Student: The target is a DUF3291 domain-containing protein from Actinomycetes: MVVMASRFQLGRWRDVIPFLLAALQIRRQMLRSPGVVGVSLIAKPFAKTFYTLSAWNDRDALDSAVAQQPHLDVMTRFRTRTKGSVFVFWPLGGTHLPPRWDDARSRLDEEARRATPRSRSR

The starting nanobody is: QVQLVESGGGMVQPGGSLRLSCAASGFTFSNHSMSWVRRAPGKGPEWVSTIRSDGSHTDYADSVKGRFTISRDNAKNTLYLQMNSLKPEDTALYYCAKLYWSHHEFGFYWGQGTQVTVSS

Predicted structure:
Amino acid sequence: MVVMASRFQLGRWRDVIPFLLAALQIRRQMLRSPGVVGVSLIAKPFAKTFYTLSAWNDRDALDSAVAQQPHLDVMTRFRTRTKGSVFVFWPLGGTHLPPRWDDARSRLDEEARRATPRSRSR
Amino acid sequence: QVQLVESGGGMVQPGGSLRLSCAASGFTFSNHSMSWVRRAPGKGPEWVSTIRSDGSHTDYADSVKGRFTISRDNAKNTLYLQMNSLKPEDTALYYCAKLYWSHHEFGFYWGQGTQVTVSS
């Protein structure tokens, strides 16, 4: 199985409610997609931040689902409106389901640190 | 580098058929789901169809179900879209698309597209 976690940070307050509604729409899409095991969303609207956590039978099932509507449409609308996004993927055995949010958050935090290589300072 | 080259578009009358092809290179084609996406004049991208890497599962937008068939030949690194019973609203630039997903960005690679025009 493969687990995906994500974190999205919005730049503008006016995008918070539209993004939340879109995220709920996408959650419904993902839950109906072939090969999904589960989908969870945590919204922190006052921090303009959203977390997703999903589990899939394989990576191909995940990739197929995110290529479809409404996910494609939401991606197009919000591509330039996020300050940043982080995605992490890892395998998980069936005996370790469901994936834990504390593990997902830790993996997201680690990846965010790696994606900002230490710049040379003077 | 990922390259996707679409072909097979043209002008047809309503009710006609076309078969689109997409030649893929620069990645292991048989490891990836592939999609068709279209863009009608003055509109944003619209998802048309997706096929799993091994061809085991296909999905279609409601607007094309029963009329369009996606297929792939992994030995030839080629994606296909058979379009039957074409309607004027199918007029669009059609793209072969591959998802990319980095740790900080996701989107699609696609080529220049192939034009499909359905008019009487």

All structures and binding outcomes here are computed predictions, not measurements.

The first round makes S33→G, Y100→W and F106→R in the binder. S33 hydrogen-bonds to target D60, Y100 grazes target R79, and F106 rests against target H71, M75 and F87. Is predicted binding worse or better?

Tutor: Far worse, and the nanobody can no longer be placed reliably. Arginine probably suits that largely hydrophobic patch poorly, though the other mutations may share the blame.

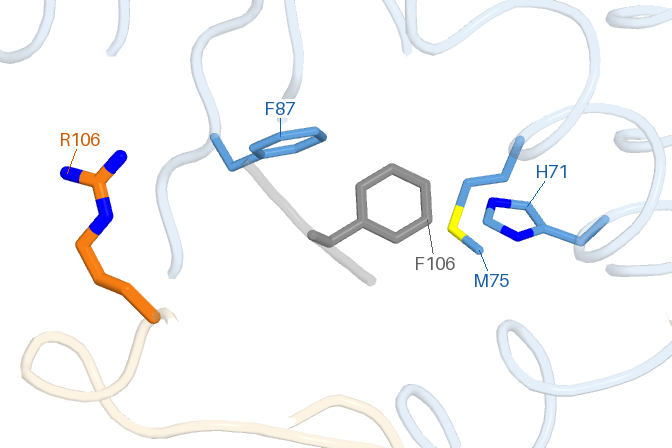
F106→R is laid onto the earlier pose by target H71, M75 and F87, with the old side chain gray, the new one orange and target residues blue. Each close-up shows one of several predicted models, with close polar atoms joined by dashes; some don't hold up in repeat predictions, and the text doesn't count them.

Student: Binder R52 hydrogen-bonds to the backbone of target P34, and binder F108 touches target A67, L72 and M75. Does R52→N with F108→M raise, lower or preserve predicted binding?

Tutor: It lowers it sharply, leaving no trustworthy pose. Asparagine may fall short of arginine's partners, and methionine may cover the surface less well than a ring.

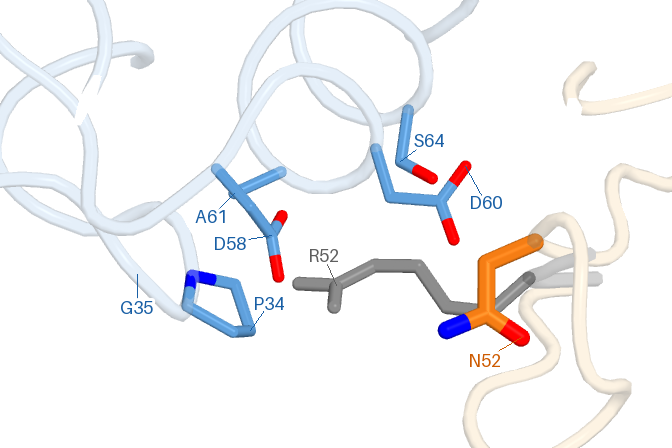
R52→N is shown near target P34, D58, D60 and A61.

Student: Assume H57→Y, L99→R and F106→S are introduced. H57 touches target P34, L99 meets target D63 and V66, and F106 covers the hydrophobic patch. Is binding predicted to drop?

Tutor: Yes, steeply, and no convincing complex forms. A charge beside target V66 and a small polar serine at 106 could both weaken the hydrophobic contact.

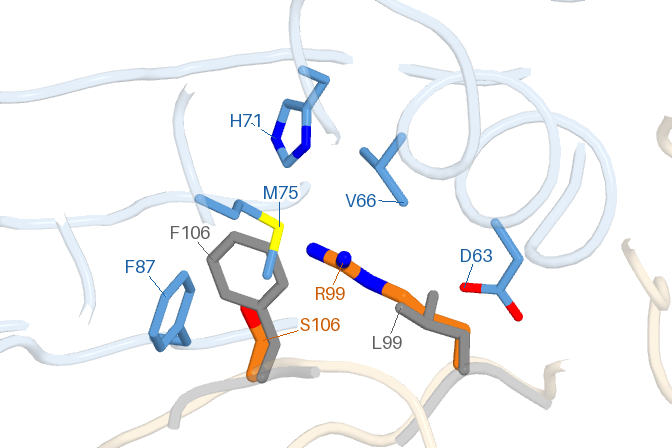
F106→S and L99→R appear with target D63, V66, M75 and F87.

Student: Binder S53 hydrogen-bonds to target D60, and binder H104 to target S85. Would S53→I with H104→W make the design worse or better?

Tutor: Much worse in the prediction, with no dependable pose. Isoleucine has no hydroxyl to offer D60, and tryptophan may be too bulky to bond as histidine does.

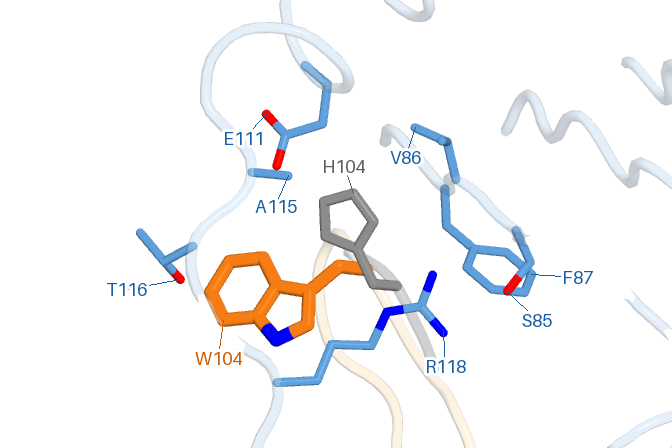
H104→W is shown among target S85, V86, F87 and A115.

Student: Do S102→V and E105→M favour or disfavour binding? S102 only brushes target F87, while E105 forms a salt bridge with target R79.

Tutor: They strongly disfavour predicted binding, and the placement becomes uncertain. Neutral methionine cannot keep the salt bridge, a plausible cause, although valine's effect is not separated out.

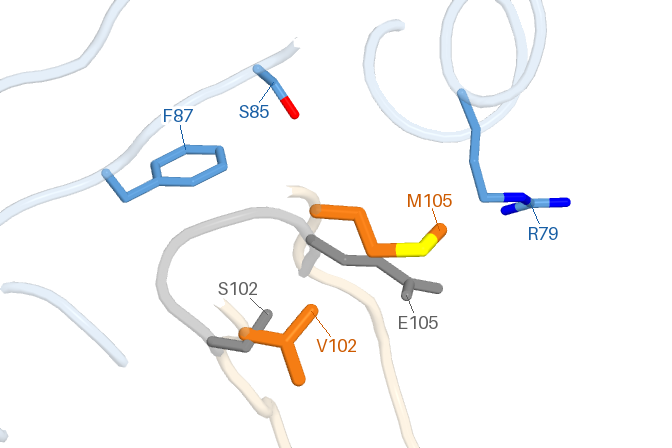
E105→M and S102→V appear with target R79, S85 and F87.

Student: Next come W101→F, S102→T and F106→A. W101 nestles among target M4, L62, V66, F87 and F89, with S102 at the edge of that patch and F106 on it. Is predicted binding worse or better?

Tutor: Far worse, without a reliable pose, so the starting design remains the current lead. Shrinking two aromatic side chains together probably leaves the hydrophobic surface underfilled.

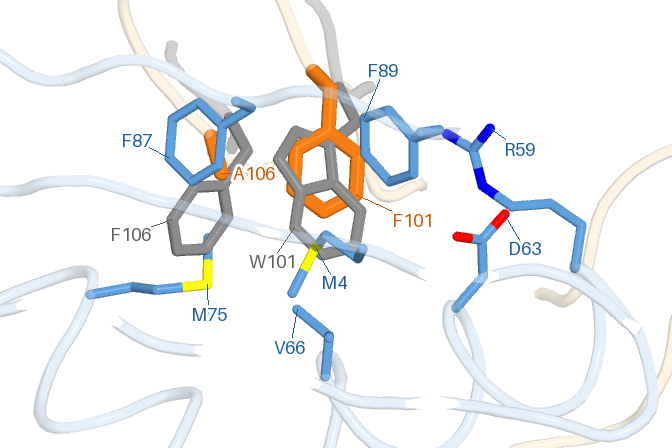
W101→F and F106→A are shown against target M4, V66, M75, F87 and F89.

Student: Does S102→T with F106→P raise, lower or preserve binding? S102 skims target F87, and F106 has both its ring contacts and a backbone hydrogen bond to target R79.

Tutor: It raises predicted binding, and both mutations enter the current lead. P106 sits against target V66, M75 and F87, while T102 makes no lasting contact. Binder W101 gains a hydrogen bond to target D63 but leaves L62, and binder R52 trades its P34 bond for salt bridges with target D58 and D60. Proline may shape the CDR3 loop while keeping a nonpolar face on the patch, though threonine could contribute too.

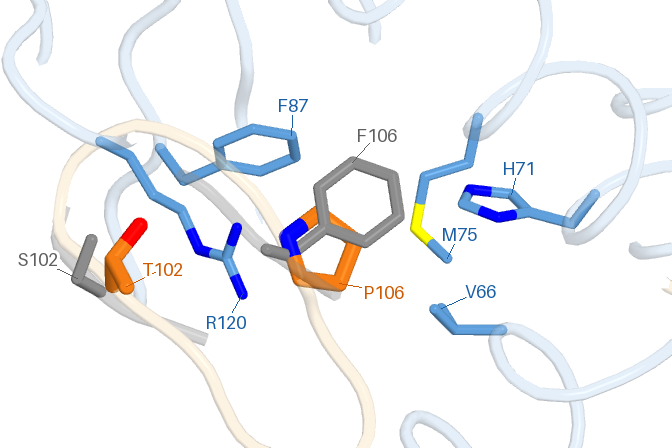
F106→P and S102→T appear near target V66, H71, M75 and F87.

Student: Suppose S33→V, H57→R and H103→R are added. S33 hydrogen-bonds to target D60, and H57 touches target P34. H103 pairs backbone to backbone with target F87 and hydrogen-bonds to target E111. Is binding predicted to drop?

Tutor: No, it is predicted to rise, and all three carry forward. V33 gives up the hydrogen bonds but lies against target D60, D63 and S64, and R57 still touches P34. R103 keeps the backbone pairing and forms a salt bridge with E111, despite the like charge of target R114 nearby. That bridge and valine's broader contact may explain the gain, even as binder R52 swaps its salt bridges back for the P34 bond.

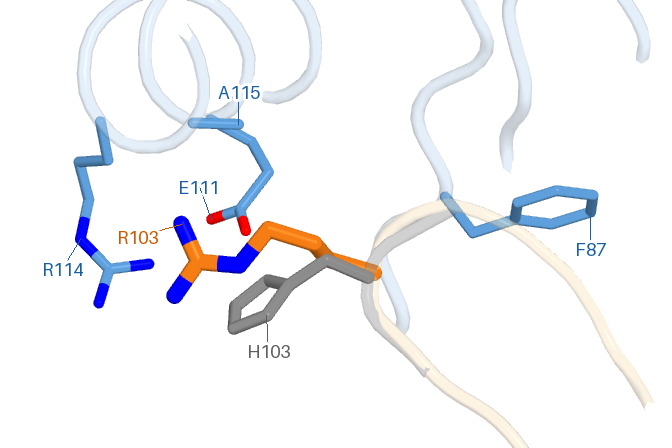
H103→R is shown with target F87, E111, R114 and A115.

Student: Would T50→S, R52→K and T102→V make the current lead worse or better? T50 touches target S64, R52 bonds to target P34 and lies along D60, A61 and S64, and T102 grazes target F87.

Tutor: Worse, by prediction. S50 hardly reaches target A67, K52 forms a salt bridge with target D58, and V102 has no steady partner. Binder R103 also loses its backbone bond to F87, and binder W101 its contact with target M4. The new bridge apparently cannot offset a looser fit.

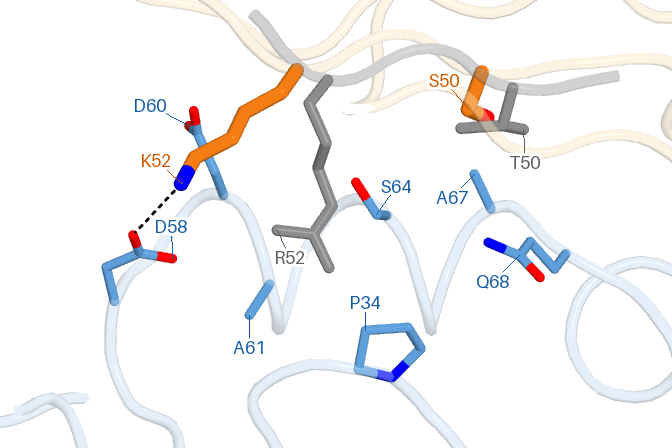
R52→K and T50→S appear among target P34, D58, D60, S64 and A67.

Student: Do V33→N, S53→F and R103→N favour or disfavour binding? V33 and S53 both meet target D60, and R103 holds target F87 and E111.

Tutor: They heavily disfavour it in the prediction, and no credible pose remains. Asparagine at 103 cannot form a salt bridge, and phenylalanine at 53 may crowd D60 where serine bonds to it.

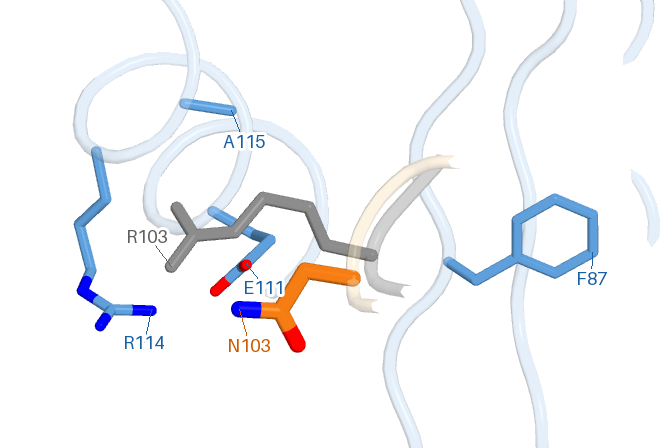
R103→N is laid onto the earlier pose beside target F87, E111, R114 and A115.

Student: V33 rests on target D60, D63 and S64, and R103 bridges to target E111. Is predicted binding worse or better with V33→S and R103→K?

Tutor: Worse. Yet S33 regains its hydrogen bonds to D60, and K103 keeps both the salt bridge and the backbone pairing, so the contacts offer no clear explanation. The lost touches on target D63 and A115 might matter.

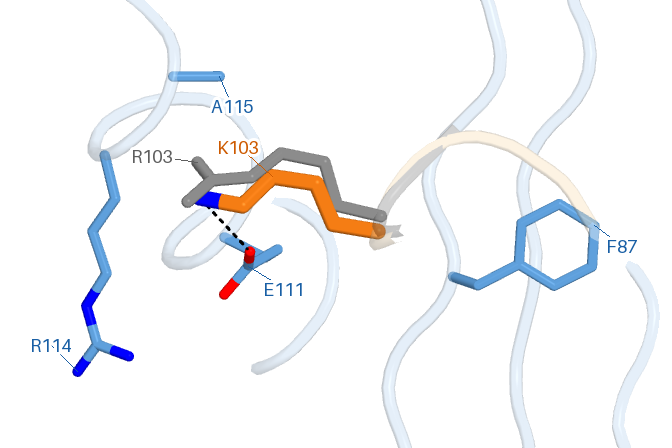
R103→K is shown near target F87, E111, R114 and A115.

Student: This round brings R57→H, L99→P and P106→M. R57 touches target P34, L99 target D63 and V66, and P106 target V66, M75 and F87. Does it raise, lower or preserve binding?

Tutor: It raises predicted binding, and this becomes the current lead. H57 only grazes P34, P99 keeps D63, and M106 keeps V66 and F87. The mutated residues gain no partners, but in the binder's framework P45 adds a backbone hydrogen bond to target Q69, and W47 reaches target A67. The benefit may come from a small reseating of the whole nanobody.

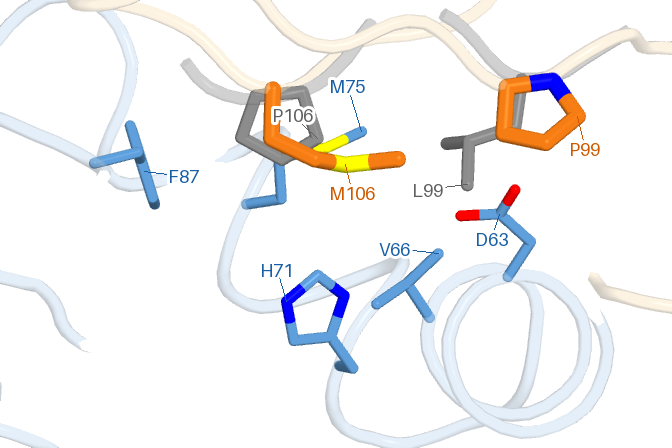
P106→M and L99→P appear with target D63, V66, M75 and F87.

Student: Assume N31→E, S35→V and W101→T are introduced. N31 and S35 lightly touch target D60 and A67 respectively, while W101 fills the hydrophobic patch and bonds to target D63. Is binding predicted to drop?

Tutor: Yes, greatly, with no reliable placement. Threonine cannot cover what tryptophan does, which seems the likeliest cause, though E31 could also repel D60.

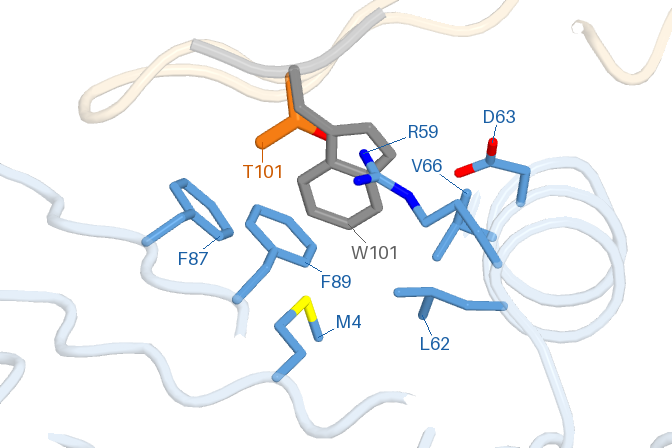
W101→T is shown among target M4, L62, D63, V66, F87 and F89.

Student: Would V33→D, S35→D and F108→W make things worse or better? V33 lies by target D60 and D63, S35 brushes target A67, and F108 contacts target V66, A67, L72 and M75.

Tutor: Binding is predicted to be far worse, and the pose is unresolved. The added negative charges probably repel this acidic stretch, and tryptophan may overfill the space at 108.

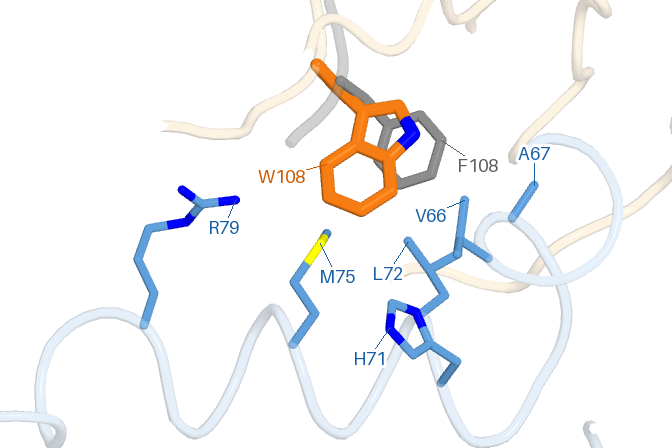
F108→W is laid onto the earlier pose by target V66, A67, L72 and M75.

Student: Do S35→P, T50→E and R103→K favour or disfavour binding? S35 skims target A67, T50 touches target S64, and R103 engages target F87 and E111.

Tutor: They strongly disfavour predicted binding, leaving no dependable complex. Lysine at 103 keeps its main contacts in an earlier round, so suspicion falls more on proline distorting a binder strand or glutamate burying a charge.

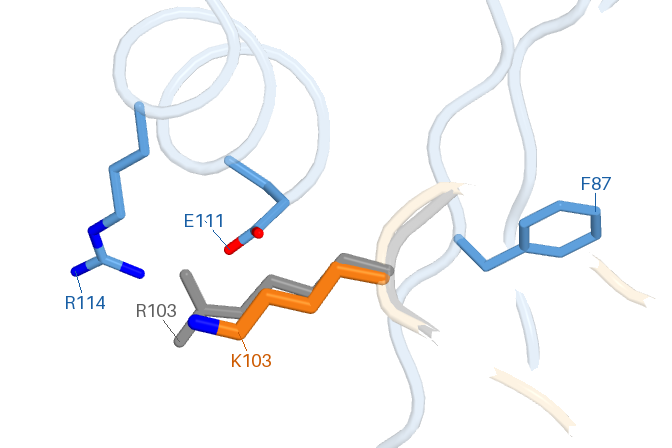
R103→K appears beside target F87, E111 and R114.

Student: Binder D59 just reaches target Q68, and binder F108 spans target V66, A67, L72 and M75. Is predicted binding worse or better with D59→E and F108→I?

Tutor: Far worse. E59 gains a hydrogen bond to Q68 and touches target P34, but I108 retains only M75. Losing the ring's broad coverage probably outweighs those additions.

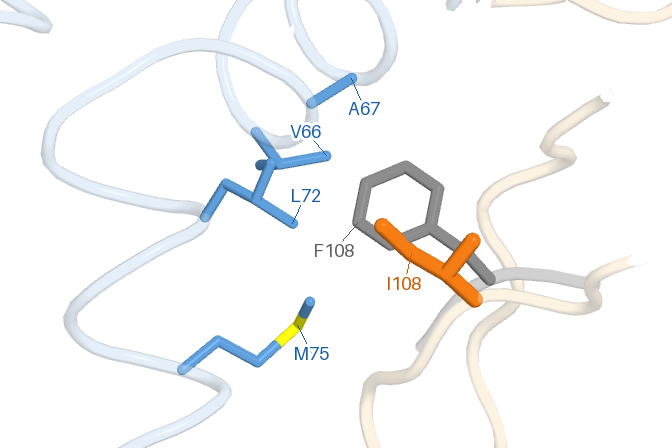
F108→I is shown against target V66, A67, L72 and M75.

Student: Which design ranks best overall?

Tutor: The one carrying S33→V, L99→P, S102→T, H103→R and F106→M, which is predicted to bind far better than the start: QVQLVESGGGMVQPGGSLRLSCAASGFTFSNHVMSWVRRAPGKGPEWVSTIRSDGSHTDYADSVKGRFTISRDNAKNTLYLQMNSLKPEDTALYYCAKPYWTRHEMGFYWGQGTQVTVSS

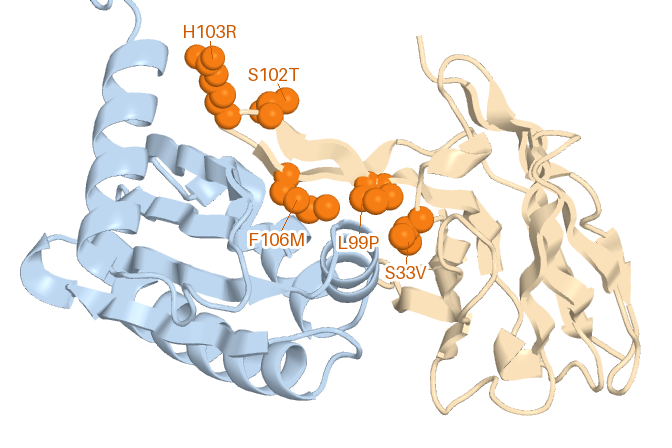
The whole complex shows the target in pale blue and the binder in pale orange, with side chains that differ from the start as orange spheres.

Student: What does this target want from a binder?

Tutor: The mutations come in groups, so preferences at single positions are inferences. The predictions favour a hydrophobic CDR3 surface over target V66, M75 and F87: tryptophan at 101, phenylalanine at 108, and a nonpolar residue such as methionine or proline at 106. Beside it, they favour binder R103 and E105 opposite target E111 and R79, with binder 103 and H104 hydrogen-bonding along the target strand at F87 and S85.

Around the target's acidic D58, D60 and D63, they favour arginine at binder 52, a small hydrogen-bonding serine at 53, and compact nonpolar residues at 33 and 99. The binder's framework residues V37, P45 and W47 extend the contact to target A67, Q68, Q69 and L72.

The predictions argue against shrinking 101, replacing phenylalanine at 108, putting a charged or very small residue at 106, adding bulk at 53 or 104, neutralising 103 or 105, and bringing more negative charge near target D60 and D63.